Substitutions in an antibody Fv against a DUF1330 domain-containing protein from Maritimibacter

The binder covered a patch of the target made of a helical face, the neighbouring strands and the loops around them, including the N-terminus. The target was a DUF1330 domain-containing protein from Maritimibacter, possibly a single domain of it. All structures and binding effects described here came from computational prediction, and none from a laboratory test.

Target sequence: MGYEIEMRLWVRPGEDAGFQDYGSRTVAIMARHGARLLDVARPDAVNGPQEILRLRFPSQEAFGAYREDPALAALSDLRARVVKKTEVTA

Starting Fv: VH: QVQLQQSGAELMKPGASVKISCKATGYTITDYYMEWVKQRPGHGLEWIGEIDPKLGITHYNEKFKGKATFTADKSSNTAYMQLSSLTSEDSAVYYCARPGKKPSIPLGYWGQGTSVTVSS VL: DIKMTQSPSSMYASLGERVTITCKASQDIYSILNWFQQKPGKSPKTLIYRADKLADGVPSRFSGSGSGQDYSLTISSLEYEDMGIYYCLQSVGVPMTFGSGTKLEIK

Modelled complex:
Amino acid sequence: MGYEIEMRLWVRPGEDAGFQDYGSRTVAIMARHGARLLDVARPDAVNGPQEILRLRFPSQEAFGAYREDPALAALSDLRARVVKKTEVTA
Amino acid sequence: QVQLQQSGAELMKPGASVKISCKATGYTITDYYMEWVKQRPGHGLEWIGEIDPKLGITHYNEKFKGKATFTADKSSNTAYMQLSSLTSEDSAVYYCARPGKKPSIPLGYWGQGTSVTVSS
Amino acid sequence: DIKMTQSPSSMYASLGERVTITCKASQDIYSILNWFQQKPGKSPKTLIYRADKLADGVPSRFSGSGSGQDYSLTISSLEYEDMGIYYCLQSVGVPMTFGSGTKLEIK
Repeated sequence: MGYEIEMRLWVRPGEDAGFQDYGSRTVAIMARHGARLLDVARPDAVNGPQEILRLRFPSQEAFGAYREDPALAALSDLRARVVKKTEVTA
Repeated sequence: QVQLQQSGAELMKPGASVKISCKATGYTITDYYMEWVKQRPGHGLEWIGEIDPKLGITHYNEKFKGKATFTADKSSNTAYMQLSSLTSEDSAVYYCARPGKKPSIPLGYWGQGTSVTVSS
Repeated sequence: DIKMTQSPSSMYASLGERVTITCKASQDIYSILNWFQQKPGKSPKTLIYRADKLADGVPSRFSGSGSGQDYSLTISSLEYEDMGIYYCLQSVGVPMTFGSGTKLEIK
């Protein structure tokens, strides 16, 4: 019934402002699917992720619905511009 | 119909512990998180934390770590909150609550509240 | 923690008046804001979810609006049964946090 995930995000050079915009939009979409932000870390590491999010969705079904949300798909161009890499662990 | 029935009012002495029960009917408690909320006159409502009764996973408001402990009993369809080392600051009405049907309704069904009074 | 600043803390209004209660969040909460009504001796009841969605069974005189950090609850024409305490709640972060409440009384 619960579903906790960790997302690690690497930001493309020079795209910090666009990444903040992307992050705000994706948090809003996640929240519509019942996600709650458990923690946000922004490590100061050269080759590591610039942002680590811990989230809980109410279920794996809710996480799946988030991933398939057309609103998320509509951000694909912005995502491609600002995000270098994403790692997700359950 | 979803209902959350809480245990009755408690009159406690400082330093004691109290355990509040929240019995669910109309659904199986392992299907949803159970939320806990404190209401003290003049301080409004405060979220204490939540438990996933299926997996036992808990998240606490930092203000209540060490004060509140959540458990759940699947066989009786009942969630519990224990408050330890009671002081007058713990005198309040305590609610259990469950998320609503809509994902963005975090507190859709509420218990009737349990009054805890800690005598000085 | 996300701080919710609710105002006013209390108010008196006449039957039939338009009433507005506001909440300001210390950061963007993406319209994930609930409004609750609590009548004396009762548990809170959800009025509005996602800032502007009316919960089932709630009279249409209640409405919500806002985005970002600024939100409001409006009662278009106050009725006697609307007396009570109103709270906003954000549920984006941990902890979830409530506004301090608005006590609404009828003159």

Residues are numbered sequentially along each chain, without an antibody numbering scheme. Binder residues carry the label VH or VL, and unlabelled residues are the target's.

In the starting model, VL Y30 and VL I32 lay against the helix running through S24 and A31, while the third VL loop ran alongside the strand at L37. VH E35 and VH E50 paired with R36 and R56, and VH H59 hydrogen-bonded to E4. Each mutant was built on, and compared with, the best design so far, called the template. The starting Fv was the first template.

The first mutant combined Y to K at position 30 of VL with M to F at position 96 of VL, and its predicted affinity was compromised. VL Y30 had rested on S24, V27 and A28, and VL M96 on R36. The mutant had no reliable pose, so its contacts were unknown. Lysine lacks a broad face to lay on a helix and phenylalanine is stiffer than methionine, so either could have contributed.

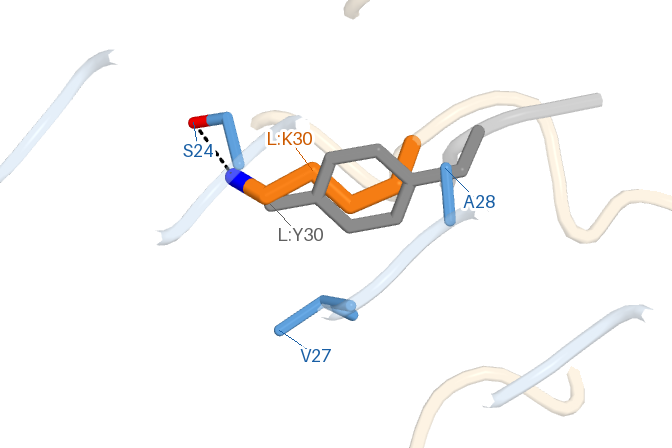
Y to K at VL position 30 beside S24, V27 and A28, with the old side chain in gray, the new one in orange and target residues in blue. Dashes in these pictures mark polar contacts in a single prediction; the discussion ignores those that don't recur across predictions.

With D to F at position 31 of VH and M to W at position 96 of VL, predicted binding went down sharply. VH D31 had only grazed M1, whereas VL M96 had lain against R36. The model could not place this mutant with confidence. A bulky indole may have crowded the arginine, although the effects of the paired substitutions could not be separated.

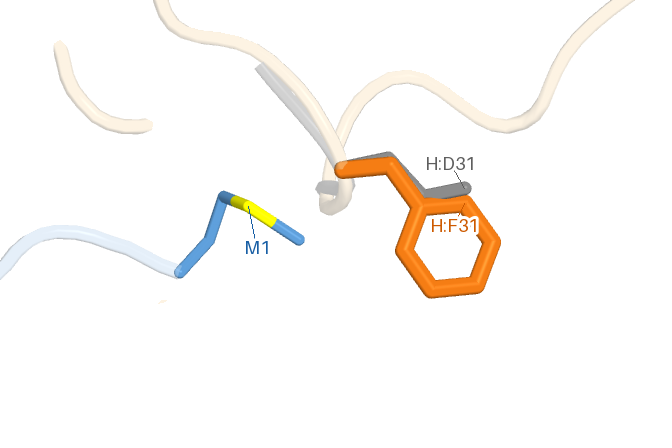
D to F at VH position 31 near M1, with the mutant laid onto the template's pose.

Changing Y to R at position 33 of VH was expected to compromise binding severely. The tyrosine had packed against G2 and R56, and no trustworthy pose emerged for the arginine. The substitution removed an aromatic surface and probably brought positive charge close to R36 and R56, where it would be repelled.

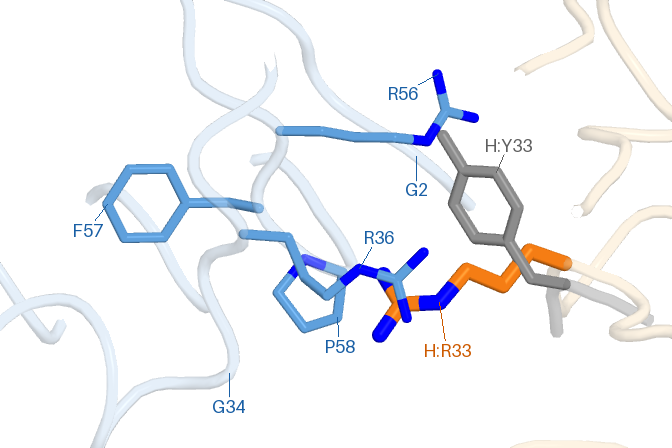
Y to R at VH position 33, with G2, R36, R56 and nearby target residues.

The computed outcome for E to Y at position 35 of VH, relative to the template, was a large loss. The glutamate had formed salt bridges with R36 and R56. The mutant's placement was uncertain, but a larger, neutral ring cannot balance those charges as a carboxylate does, which plausibly explains the loss.

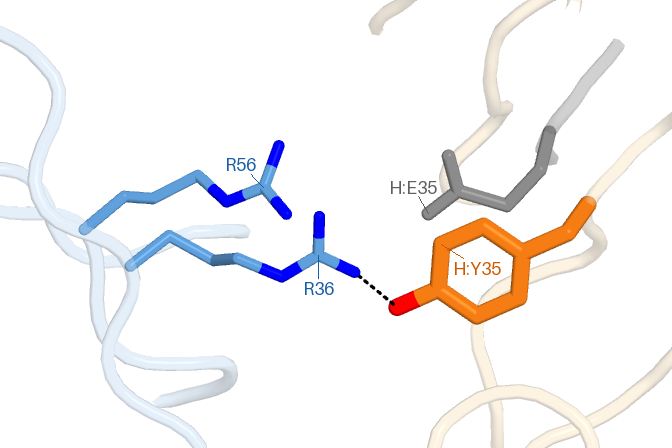
E to Y at VH position 35, with R36 and R56.

For S to Y at position 91 of VL, predicted affinity fell into the compromised class. The serine had made only glancing contact with A35 and R36, and the tyrosine mutant gave no dependable pose. A light contact need not mean spare room, and the ring may have been too large for this spot.

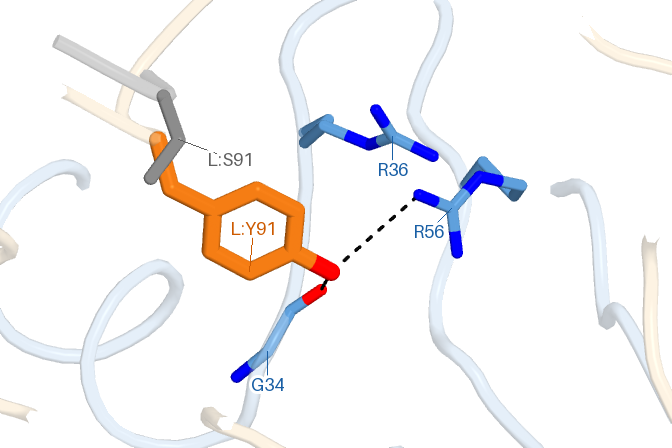
S to Y at VL position 91, with G34, R36 and R56.

When Y to R at position 30 of VL was joined by V to K at position 92 of VL, modelled binding dropped steeply. The template had a ring on the helix at the first site and a backbone hydrogen bond to L37 at the second. Neither site could be assessed in the mutant, whose pose was unresolved. Both substitutions put long, charged side chains beside a largely nonpolar surface, a likely mismatch.

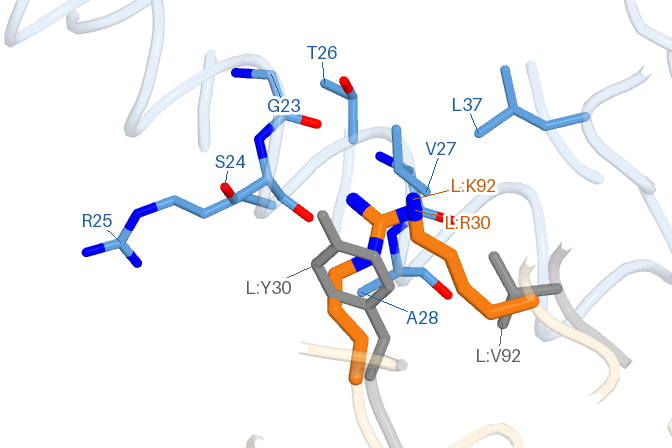
Y to R at VL position 30 and V to K at VL position 92, laid onto the template's pose near S24, V27, A28 and L37.

With Y to Q at position 33 of VH and V to W at position 92 of VL, binding would probably have been compromised, according to the prediction. No convincing arrangement of the complex was found. Glutamine gave up the ring that had met G2 and R56, while tryptophan added bulk where the VL backbone had bonded to L37. Either could have been responsible.

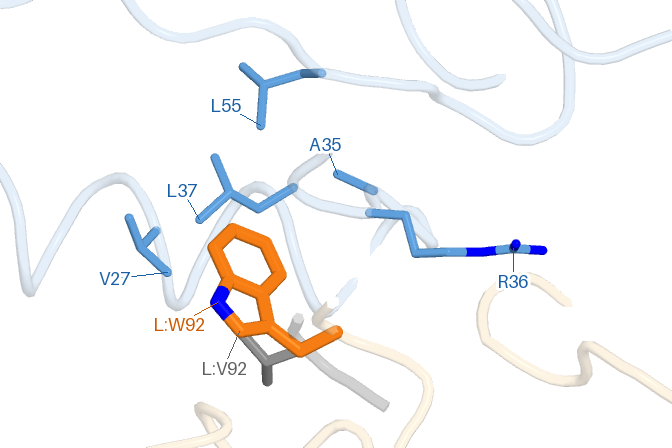
V to W at VL position 92, with V27, L37 and surrounding target residues.

The predicted result of Y to K at position 30 of VL, this time alone, was a heavy loss against the template. Again the pose was unreliable, but the effect now belonged to a single substitution. It suggested that S24, V27 and A28 were better covered by a flat ring than by a flexible, charged chain. The contacts did not explain why the earlier mutant that also carried VL F96 had suffered less.

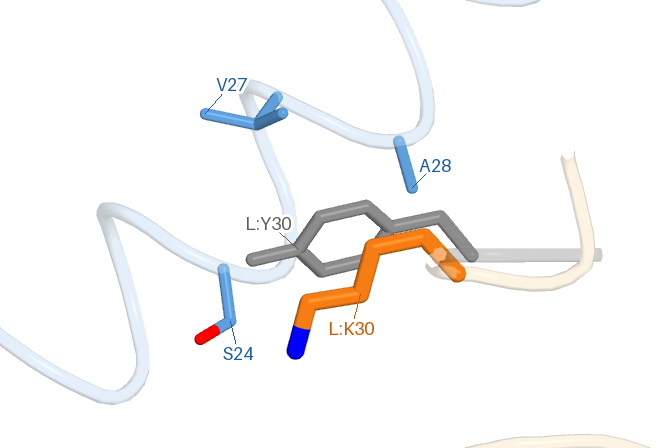
Y to K at VL position 30, laid onto the template's pose beside S24, V27 and A28.

For S to N at position 91 of VL, the predicted affinity class was essentially unaltered. Where serine had brushed A35 and R36, asparagine made a hydrogen bond to R36. A new hydrogen bond often does little more than repay the cost of displacing water, which may have been the case here. The template kept its serine.

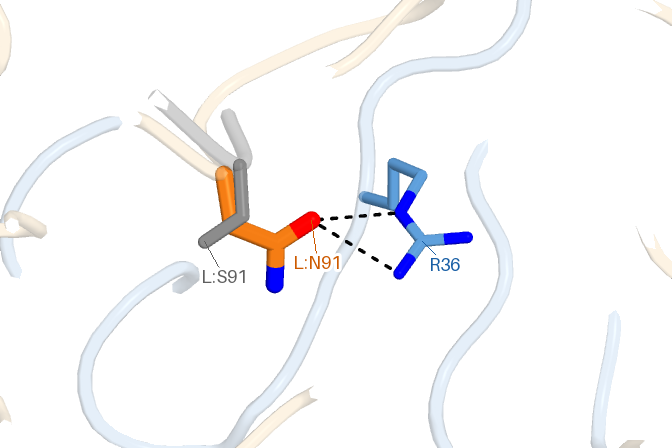
S to N at VL position 91, with R36.

On changing Y to W at position 30 of VL, computed binding went down. The tyrosine's packing on S24, V27 and A28 had no counterpart to inspect, because the mutant could not be positioned reliably. The loss was smaller than with lysine alone, yet aromatic character was apparently not enough. The size and shape of tyrosine, or its hydroxyl, seemed to matter too.

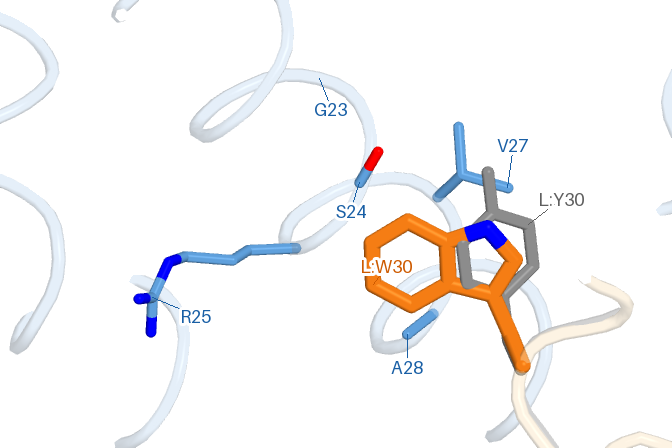
Y to W at VL position 30, laid onto the template's pose near S24, V27 and A28.

Making D to N at position 31 of VH together with Y to N at position 33 of VH was predicted to compromise binding. The first site had been marginal to M1, the second had packed on G2 and R56, and the new pose was indeterminate. Every mutant lacking VH Y33 had now fared worse, which pointed to the ring as useful, though only the arginine had been tested alone.

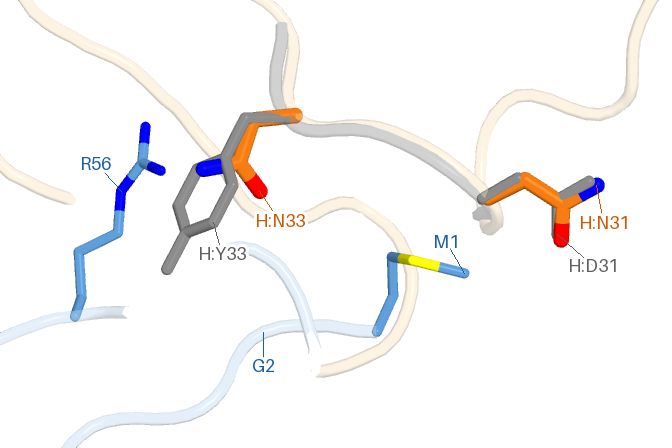
D to N at VH position 31 and Y to N at VH position 33, laid onto the template's pose near M1, G2 and R56.

Against the template, the modelled outcome for D to V at position 31 of VH with P to E at position 103 of VH was a wash. VH V31 made a backbone hydrogen bond with M1, which the aspartate had scarcely reached. VH E103 lay on P58 and A62, whereas the proline had lain on H33. Gains and losses may have cancelled, and neither substitution was kept.

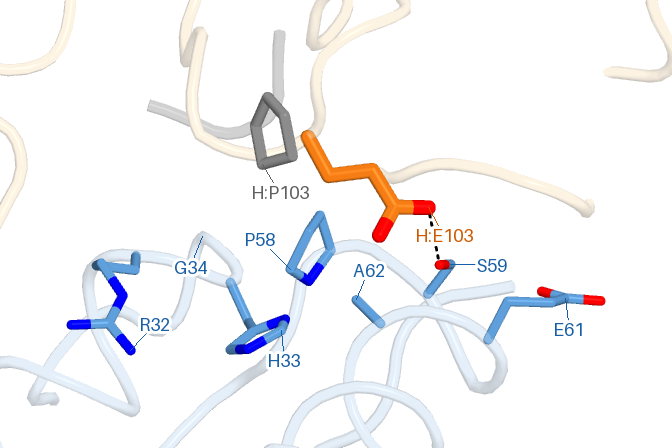
P to E at VH position 103, with H33, P58, A62 and their neighbours.

For K to E at position 54 of VH with P to Y at position 103 of VH, predicted affinity moved into the improved class. VH E54 packed against M1, which the lysine had hardly met, and its charge may have suited the target's N-terminus. VH Y103 retained the proline's contact with H33 and also reached P58 and A62, a span well suited to a broad ring. Elsewhere, the salt bridge from VH E35 to R56 and the packing of VL V94 on R36 were lost. Neither substitution could be credited alone, and both entered the new template.

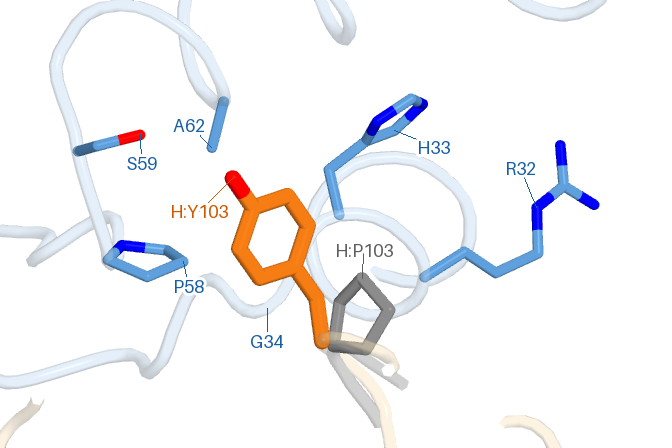
P to Y at VH position 103, with H33, P58, A62 and their neighbours.

With V to I at position 92 of VL, predicted binding went up. Isoleucine preserved the backbone hydrogen bond to L37 and added packing against V27 and L37. The VH E35 salt bridge to R56 and the VL V94 contact with R36 also returned. One extra carbon seemed to fill a small hydrophobic gap without the charge of lysine or the bulk of tryptophan. This mutant became the template.

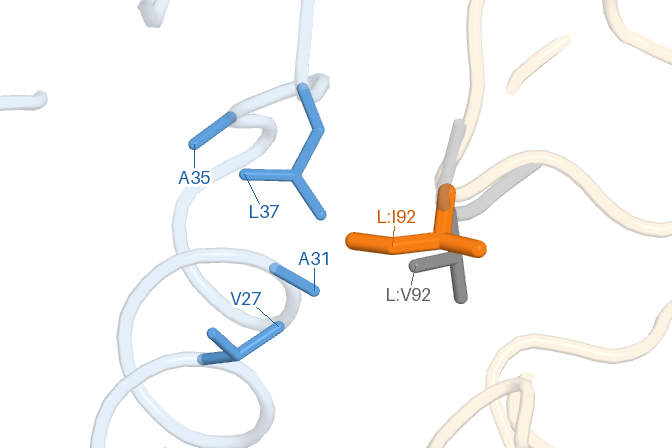
V to I at VL position 92, with V27, A31, A35 and L37.

Changing G to H at position 93 of VL was expected to improve binding greatly. The glycine had skimmed R36 and L37, and the histidine only skimmed L37, although the adjacent VL V94 gained packing on L37. These contacts did not account for so large an effect. Replacing a flexible glycine may have steadied the loop against the target strand. The histidine was carried into the template.

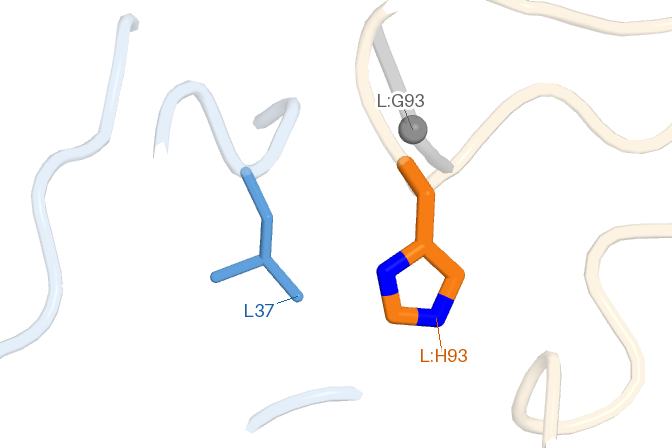
G to H at VL position 93, with L37.

The computed outcome for D to F at position 28 of VL, compared with the template, was about even. Phenylalanine packed on S24, which the aspartate had only just reached. A small polar residue at the rim probably offered the ring little surface to bury, and the substitution was not adopted.

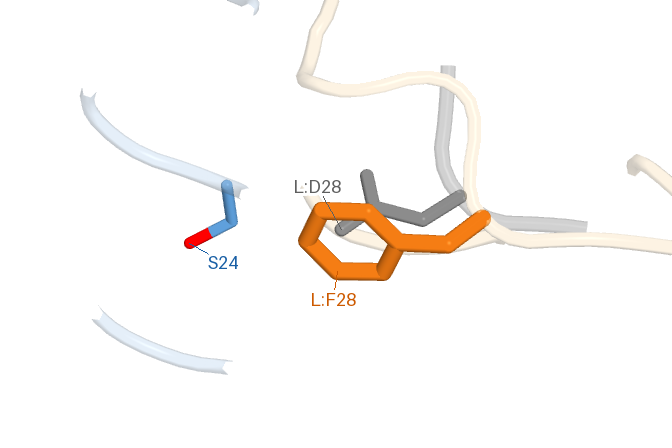
D to F at VL position 28, with S24.

The best design overall carried VH E54, VH Y103, VL I92 and VL H93, and was predicted to bind far better than the starting Fv.

Final Fv: VH: QVQLQQSGAELMKPGASVKISCKATGYTITDYYMEWVKQRPGHGLEWIGEIDPELGITHYNEKFKGKATFTADKSSNTAYMQLSSLTSEDSAVYYCARPGKKYSIPLGYWGQGTSVTVSS VL: DIKMTQSPSSMYASLGERVTITCKASQDIYSILNWFQQKPGKSPKTLIYRADKLADGVPSRFSGSGSGQDYSLTISSLEYEDMGIYYCLQSIHVPMTFGSGTKLEIK

Its interface was modelled with confidence. VH E54 and VH D52 hydrogen-bonded to the backbone of M1 and G2, respectively, and VH Y103 now lay on H33, G34 and P58. VL R50 still sat close to the like-charged R32, a pairing that no mutant had probed.

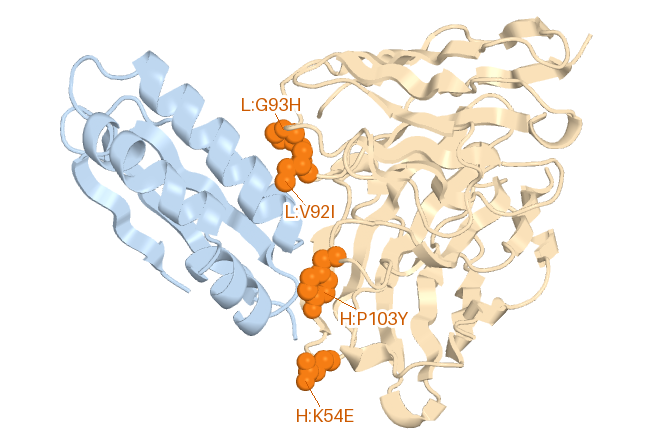
The whole final complex, with the target in pale blue, the binder in pale orange and the side chains that differ from the start as orange spheres.

Overall, the predictions favored a binder that met R36 and R56 with acidic side chains, at VH E35 and the untested VH E50, and kept VH Y33 over G2 and R56. On the helix at S24, V27 and A28, they preferred tyrosine at VL position 30. Along L37, they favored backbone hydrogen bonds from VL positions 92 and 94, a medium-sized branched hydrophobe at 92, and histidine over glycine at 93. Glutamate at VH position 54 beside M1 and tyrosine at VH position 103 across H33 and P58 were favored as a pair.

The predictions argued against positive charge at VL position 30 or VH position 33, against losing the acid at VH position 35, and against larger rings at VL positions 30 and 91. Rings at VL position 96, and lysine or tryptophan at VL position 92, also looked unpromising, though they appeared only in double mutants. An added hydrogen bond from VL position 91 or extra packing from VL position 28 brought no predicted benefit.